# Edits to a minibinder against an anti-sigma factor antagonist

The target was an anti-sigma factor antagonist from Actinomycetes, possibly a single domain of it.

Target sequence: MAHKISNSDFVSDSAELAGGTLTIATVSHGSIVALTVWGSIDLLTVPQLTEAVDEAVAGRPEGLIIDLTYTDFLSSVGMAALVNAHDAVLPSGGRFGVVAEGSSTARPIKLVGLDQTISLYATIEDALQALTEELAPATRRASA

Starting binder sequence: MKKKLIFDIEKREGFLIVDAAFLLDGKLYNITIISAEDEEEVKEEFGEDYFKITDNIFGPLKIFNGDEEELKEFLKEEVKKRFGKDIEIIEL

Structure prediction before any mutation:
Amino acid sequence: MAHKISNSDFVSDSAELAGGTLTIATVSHGSIVALTVWGSIDLLTVPQLTEAVDEAVAGRPEGLIIDLTYTDFLSSVGMAALVNAHDAVLPSGGRFGVVAEGSSTARPIKLVGLDQTISLYATIEDALQALTEELAPATRRASA
Amino acid sequence: MKKKLIFDIEKREGFLIVDAAFLLDGKLYNITIISAEDEEEVKEEFGEDYFKITDNIFGPLKIFNGDEEELKEFLKEEVKKRFGKDIEIIEL
């Protein structure tokens, strides 16, 4: 029991159902923080994602992953939040990745060309591997 | 490099929302157009701080009073005014 993540960190009661909600789970993998998002990221729900990102970035992680595997829909404001998350971790030397596959998340990212700026991965395992390698010293590739 | 603007239309009670994004010179910009009579209706429905979510090349969120087809045409005209005909517009 060295690590515990509680869903209650992101509890959103039914009182706010008129605008929809996100469920966001935070998991640390060493110095890499992963946010997994359930629901639809749109104009009314994106503040919940922004708040979770701000909290994660405050811890100065070496890597941040936003996992959209279970996200039902990603709006344009949601993509702006991904860019803001990317820009929030880079100044401190952190790395950033997004896990997305499918037509409701990866497709809009690719169509707009945002995958040229933000690294997009098919699975959380791929993202974790890639970020771990990016955080290694320049010569670490040769020793792996 | 071909520029692509993607958009979708959300229907809410009493509102239509066009949510669009495009990449310009490595930066993502978004355009949100809400069918409403004025900004006070938007604030009443979405809260006083709605603009903190959308930071885009056109400034604050655009408010337009029209039906779905009129919103699509408004989006297309705004894109054409800003960027010309070199942008491919894709509905999600």

All structures and binding effects described here were computed, not measured.

## Arg12Gly and Leu23Ser

The first candidate carried Arg12Gly and Leu23Ser. Binder Arg12, on the first strand, had formed a salt bridge with target Asp42 and rested on Leu44, while binder Leu23, on the second, had lain against target Val112, Gly113 and Leu114.

Together, the edits greatly worsened predicted binding, and the starting design remained the parent. No reliable bound arrangement emerged. Losing a charge pair, a hydrophobic contact or both could have been responsible.

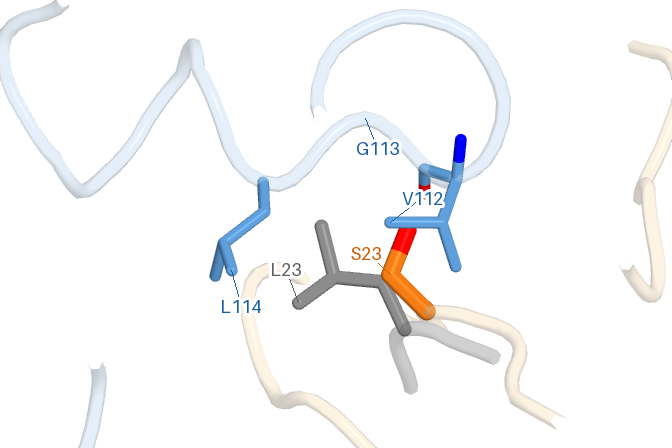
Leu23Ser overlaid on the parent's pose near target Val112, Gly113 and Leu114, with the old side chain gray, the new one orange and target residues blue. Each close-up shows one of several predicted models, with close polar atoms joined by dashes; the text goes by what most predictions agree on, which may be fewer bonds.

## Asp19Leu and Ile90Asp

Asp19Leu replaced a second-strand residue that had only grazed target Ser75, Ser76 and Val77. Ile90Asp replaced one on the fifth strand that had packed against target Leu111.

With these edits in place, the binder was predicted to underperform the parent. Leu19 stayed at the fringe of the same residues, Asp90 made no lasting contact, and the binder shifted, separating its Ile53 from target Pro47. A carboxylate probably suited Leu111 poorly, although either edit may have contributed.

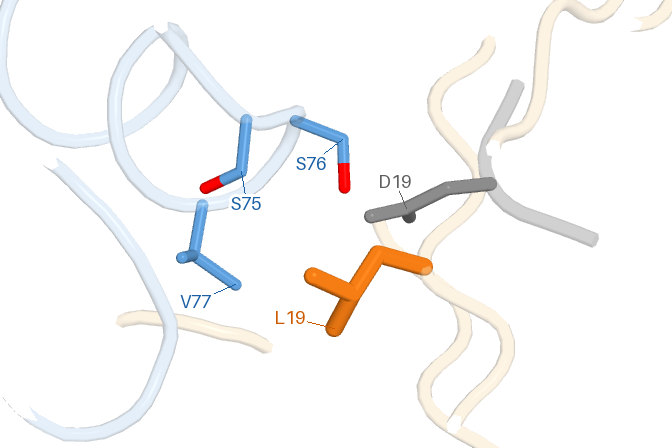
Asp19Leu beside target Ser75, Ser76 and Val77.

## Asp19Asn and Leu28Val

Asp19Asn removed the charge near target Ser75, Ser76 and Val77. Leu28Val shortened a third-strand side chain that had sat on target Met79, Ala80, Val83 and Leu114.

In this binder, the pair reduced predicted binding. Asn19 brushed only Ser76, and Val28 kept its contacts except for Met79. Valine may have been too short to cover this hydrophobic patch, but the lost charge could also have mattered.

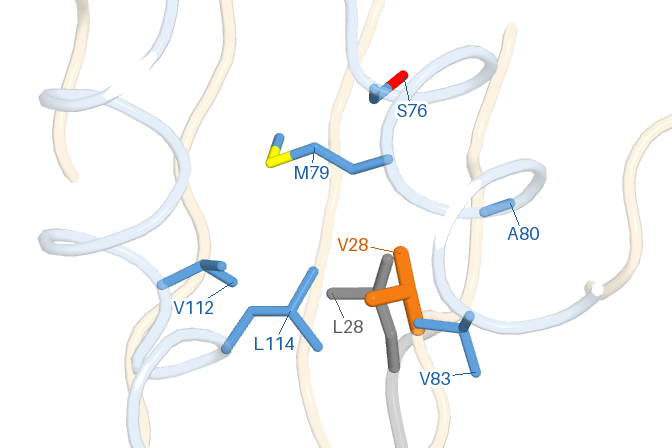
Leu28Val among target Met79, Ala80, Val83 and Leu114.

## Leu28Trp and Ile90Glu

Leu28Trp put a large aromatic residue where leucine had met target Met79, Ala80, Val83 and Leu114. Ile90Glu put an acid where isoleucine had met target Leu111.

These edits compromised predicted affinity for the target. Trp28 kept the leucine's partners and added Val112, whereas Glu90 left Leu111 and only skimmed Arg107. The binder moved, bringing its Ile17 onto target Leu43 and its Phe58 onto Val46 and Ala80. The added contacts evidently did not compensate, perhaps for an awkward fit of the ring or the loss at Leu111.

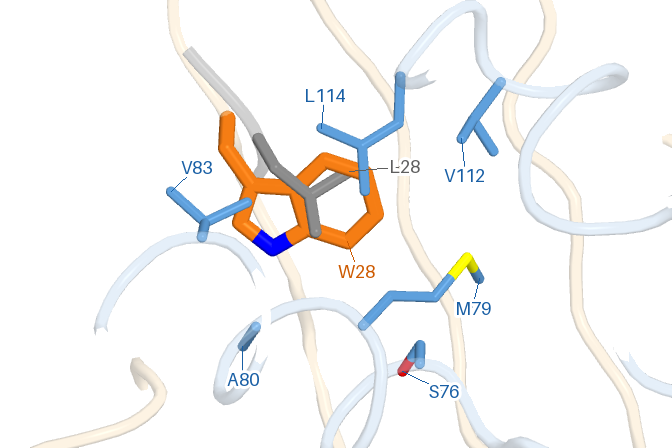
Leu28Trp among target Met79, Ala80, Val83, Val112 and Leu114.

## Ala20Ile and Leu28Glu

Ala20Ile enlarged a second-strand residue whose backbone had hydrogen-bonded to target Ser76. Leu28Glu charged the position facing target Met79, Ala80, Val83 and Leu114.

This combination sharply worsened modelled binding, leaving the binder's placement uncertain. Burying a carboxylate among nonpolar side chains is usually costly, and isoleucine may also have disturbed the close approach to Ser76.

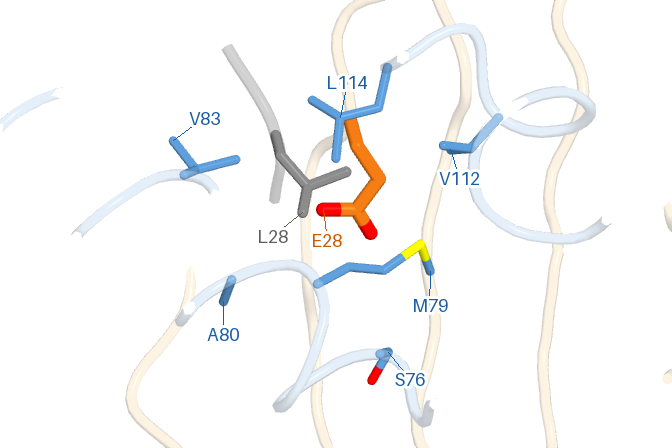
Leu28Glu overlaid on the parent's pose near target Met79, Ala80, Val83 and Leu114.

## Lys4Met and Ala21Arg

This candidate combined Lys4Met and Ala21Arg. Binder Lys4, on the first strand, had leaned on target Leu111, and binder Ala21, on the second, had sat against target Ser76.

With both in place, the binder fell far short of the parent in the prediction, and no dependable complex was obtained. Methionine can usually mimic lysine's aliphatic stem, so crowding by arginine seemed the likelier cause.

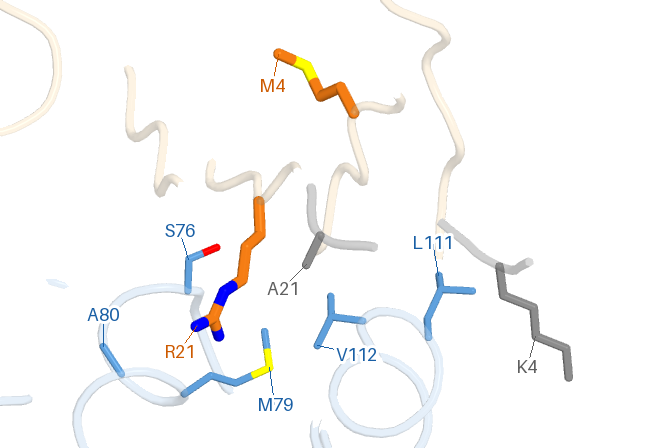
Ala21Arg and Lys4Met near target Ser76, Met79, Ala80, Leu111 and Val112.

## Asp8Thr and Leu28His

Asp8Thr altered a first-strand residue that had touched target Phe73. Leu28His placed an imidazole where leucine had covered target Met79, Ala80, Val83 and Leu114.

In this binder, the edits greatly reduced predicted binding, and its position could not be established. The nonpolar patch probably offered histidine few hydrogen-bond partners, though a cost from Thr8 could not be excluded.

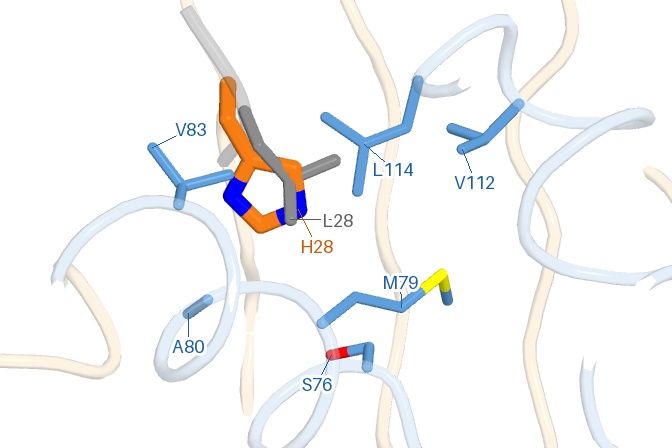
Leu28His near target Met79, Ala80, Val83 and Leu114.

## Ile34Leu and Leu92Tyr

Ile34Leu changed a third-strand residue in marginal contact with target Leu43. Leu92Tyr changed the binder's terminal residue, which had rested on target Pro108.

The edits left predicted affinity about the same, and the parent was retained. Tyr92 kept Pro108, reached Phe73 and hydrogen-bonded to the Leu74 backbone. Leu34 had no consistent partner, and a shift drew binder Ile53 off target Pro47. The gains and losses may have cancelled.

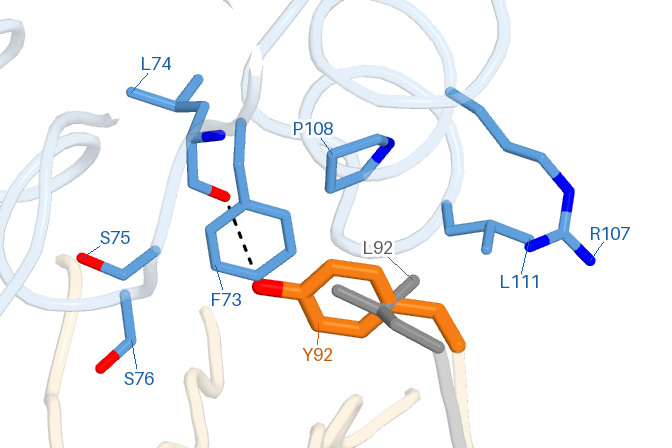
Leu92Tyr beside target Phe73, Leu74 and Pro108.

## Ala20Pro and Asn30Leu

Ala20Pro and Asn30Leu both altered neighbors of target Ser76. Binder Ala20 had hydrogen-bonded to it through the backbone, and binder Asn30, on the third strand, had packed against it.

This pair markedly worsened predicted binding and gave no trustworthy pose. Proline lacks an amide hydrogen and tends to distort strands, while leucine cannot hydrogen-bond through its side chain, so either could have upset the fit around the serine.

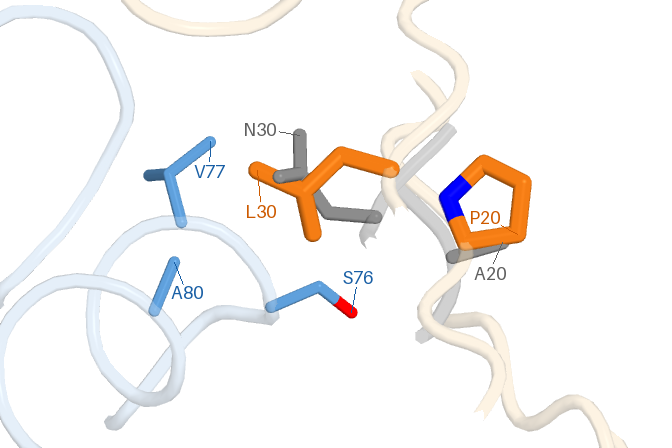
Asn30Leu and Ala20Pro near target Ser76, Val77 and Ala80.

## Ala20Arg and Ile90Leu

Ala20Arg introduced a long, charged side chain at the backbone contact with target Ser76. Ile90Leu exchanged the residue on target Leu111 for its isomer.

With these edits, the binder was predicted to underperform the parent by a wide margin, and its docking was unresolved. The edit at 90 was conservative, and every replacement of Ala20 had accompanied a large loss, suggesting that this position needed a small residue.

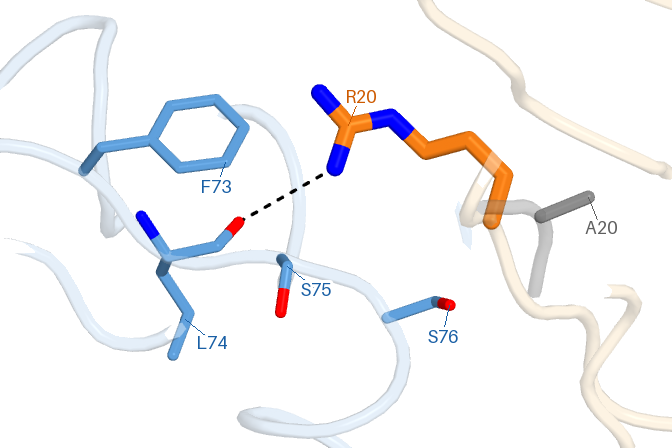
Ala20Arg near target Phe73, Leu74, Ser75 and Ser76.

## Ala21Phe and Leu23Lys

Ala21Phe added a ring where alanine had abutted target Ser76. Leu23Lys added a charge where leucine had lain on target Val112, Gly113 and Leu114.

In this binder, the pair severely reduced computed binding, and no convincing complex formed. Phenylalanine may have been too bulky, like arginine before it, and lysine, like serine, was probably too polar for position 23.

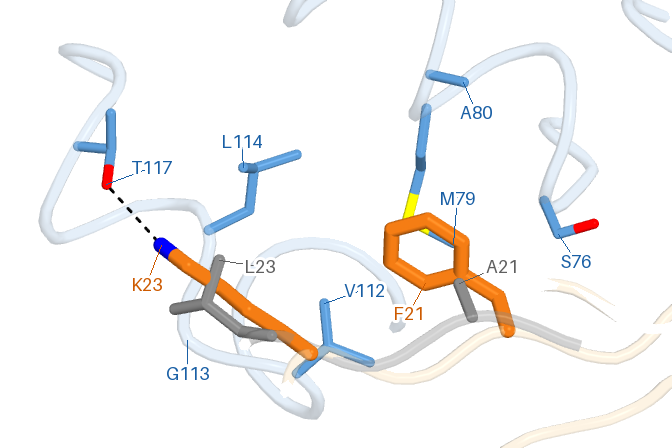
Ala21Phe and Leu23Lys near target Ser76, Val112, Gly113 and Leu114.

## Glu10Tyr and Phe58Lys

Glu10Tyr replaced a first-strand acid that had sat close to the like-charged target Asp42. Phe58Lys replaced a loop residue with no persistent target contact.

These edits greatly boosted predicted affinity, and the candidate became the parent. Tyr10 packed against target Leu17, Asp42, Phe73 and Ser75 and hydrogen-bonded to the Leu43 backbone, while Lys58 lightly touched Ala80 and Asn84. As the binder resettled, its Arg12 hydrogen-bonded to the target Gly19 backbone, its Ile17 met Leu43 and its Asp19 met Val77, although its Ile53 left Pro47. Trading charge repulsion for aromatic packing and a hydrogen bond was the likeliest explanation, but Tyr10 was not tested alone.

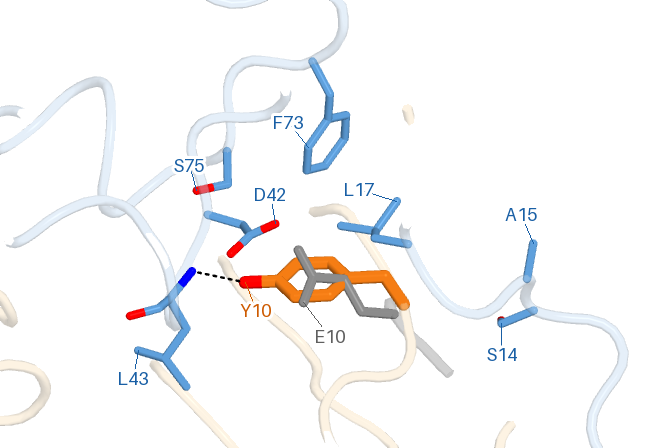
Glu10Tyr near target Leu17, Asp42, Leu43, Phe73 and Ser75, with the earlier binder overlaid on the new pose.

## Lys4Ile and Tyr10Ile

Lys4Ile changed a residue that now only grazed target Leu111 and Val112. Tyr10Ile removed the ring that had engaged target Leu17, Asp42, Phe73, Ser75 and the Leu43 backbone.

The combination drastically worsened predicted binding, and no credible pose remained. Isoleucine lacks tyrosine's reach and hydroxyl, so merely avoiding a negative charge at 10 may have been insufficient. Ile4 could also have contributed.

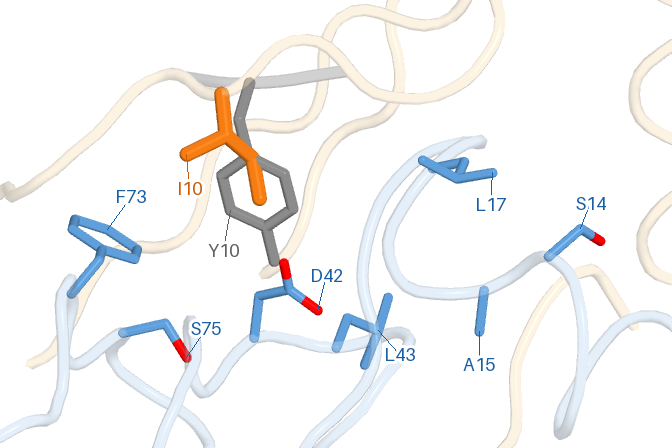
Tyr10Ile near target Leu17, Asp42, Leu43, Phe73 and Ser75.

## Lys11Met and Glu68Tyr

This candidate carried Lys11Met and Glu68Tyr. Binder Lys11, on the first strand, had shared a backbone hydrogen bond with target Ala15 and lain against Glu16. Binder Glu68, on the third helix, had hydrogen-bonded to target Ser14.

With both in place, the binder was predicted to trail the parent by far. Neither new residue held a contact, and the pose changed. Binder Lys52 lost target Pro47 and its salt bridge to Glu51, and binder Phe46 took over from Ile53 on target Leu43. The original polar residues may have helped to set the orientation.

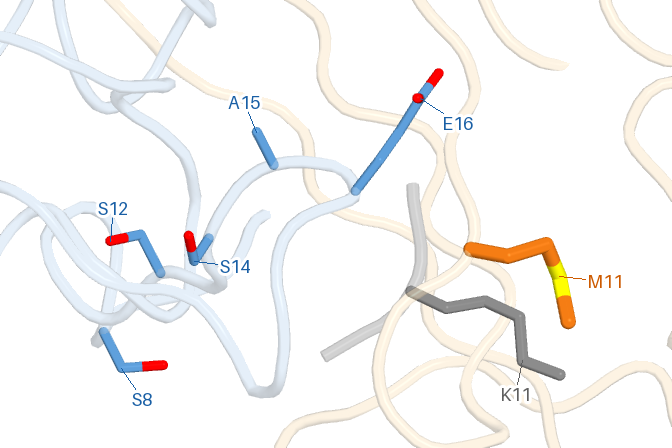
Lys11Met near target Ser14, Ala15 and Glu16.

## Asp19Glu and Leu23Ile

Asp19Glu lengthened an acid that, in this parent, had packed against target Ser76 and Val77 and hydrogen-bonded to both and to Ser75. Leu23Ile reshaped the residue on target Val112, Gly113 and Leu114.

In this binder, the edits boosted predicted binding, and the candidate became the parent. Glu19 hydrogen-bonded to Ser75, Ser76 and the backbones of Leu43, Ser76 and Val77, while Ile23 kept the leucine's partners. Binder Ala20 and Asn30 gained hydrogen bonds to target Ser76, whereas binder Ala21 lost one and Leu28 lost target Val112. The longer acid probably reached more hydrogen-bond donors, though its effect was not separated from that of Ile23.

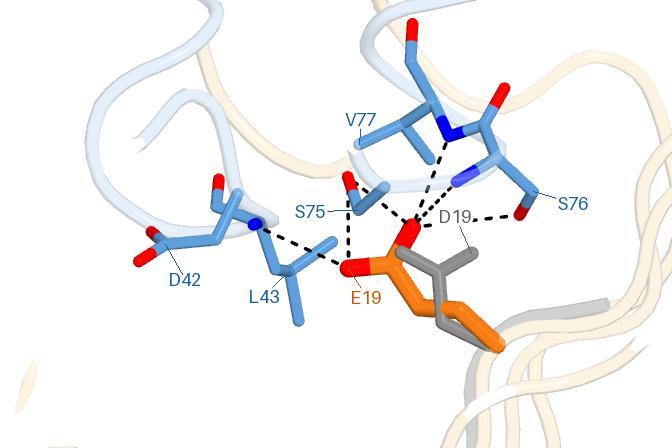
Asp19Glu beside target Leu43, Ser75, Ser76 and Val77.

## Ile6Val and Asp8Asn

Ile6Val trimmed a first-strand residue seated on target Met79, Pro108, Leu111 and Val112. Asp8Asn neutralized the residue against target Phe73.

These edits compromised predicted affinity, and the parent was kept. Asn8 still touched Phe73, but Val6 no longer reached Met79 or Pro108. Binder Arg12 gained target Leu17, while binder Lys52, Ile53 and Asn56 lost target Pro47, Leu44 and Val46, respectively. An underfilled pocket was a plausible cause, although it did not directly explain those more distant losses.

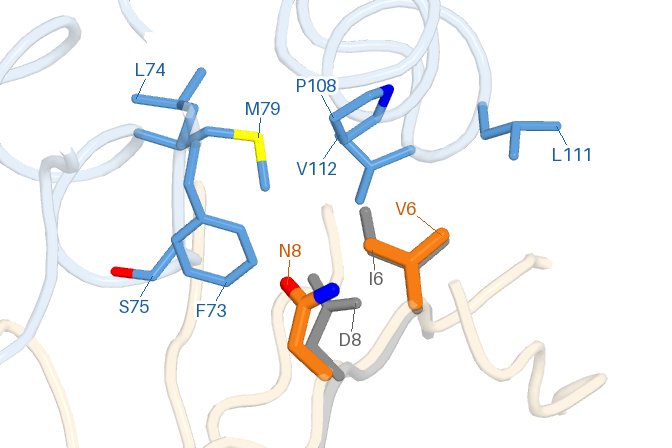
Ile6Val and Asp8Asn near target Phe73, Met79, Pro108, Leu111 and Val112.

## The best design and the target's preferences

The best design carried Glu10Tyr, Phe58Lys, Asp19Glu and Leu23Ile. It was predicted to bind far better than the starting design, with a confidently modelled interface.

Final binder sequence: MKKKLIFDIYKREGFLIVEAAFILDGKLYNITIISAEDEEEVKEEFGEDYFKITDNIKGPLKIFNGDEEELKEFLKEEVKKRFGKDIEIIEL

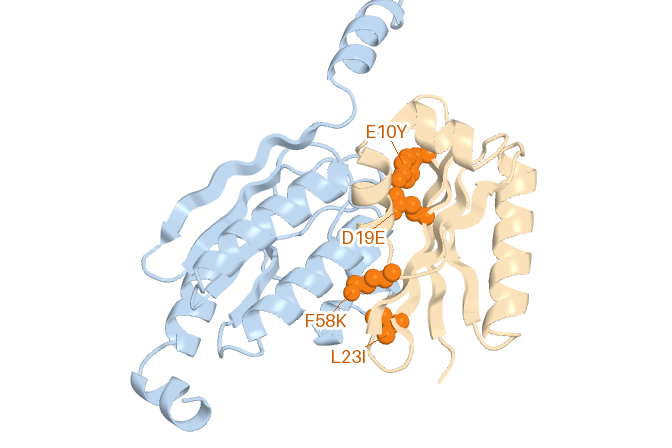
The final complex, with the target pale blue, the binder pale orange and side chains that differ from the start as orange spheres.

Because edits came in pairs, single-position preferences remained inferences. The predictions favored medium-sized aliphatic residues on the target's hydrophobic face: binder Ile6 against Met79, Pro108, Leu111 and Val112, isoleucine or leucine at 23 against Val112, Gly113 and Leu114, and Leu28 against Met79, Ala80, Val83 and Leu114.

Around target Ser75, Ser76 and Val77, they favored hydrogen bonding from binder Glu19 and Asn30, with small alanines at 20 and 21. Near target Asp42, they favored binder Tyr10, bonded to the Leu43 backbone, and a salt bridge from Arg12. Binder Ile17, Phe46 and Ile53 helped cover target Leu43 and Leu44, while binder Lys52, Asn56 and Lys58 made polar contacts with target Glu51, Thr50 and Asn84, respectively.

The predictions disfavored an acid or isoleucine at binder position 10, bulk or proline at 20, bulk at 21, polar residues at 23 or 28, shorter side chains at 6 or 28, tryptophan at 28, acids at 90, and the joint replacement of Lys11 and Glu68.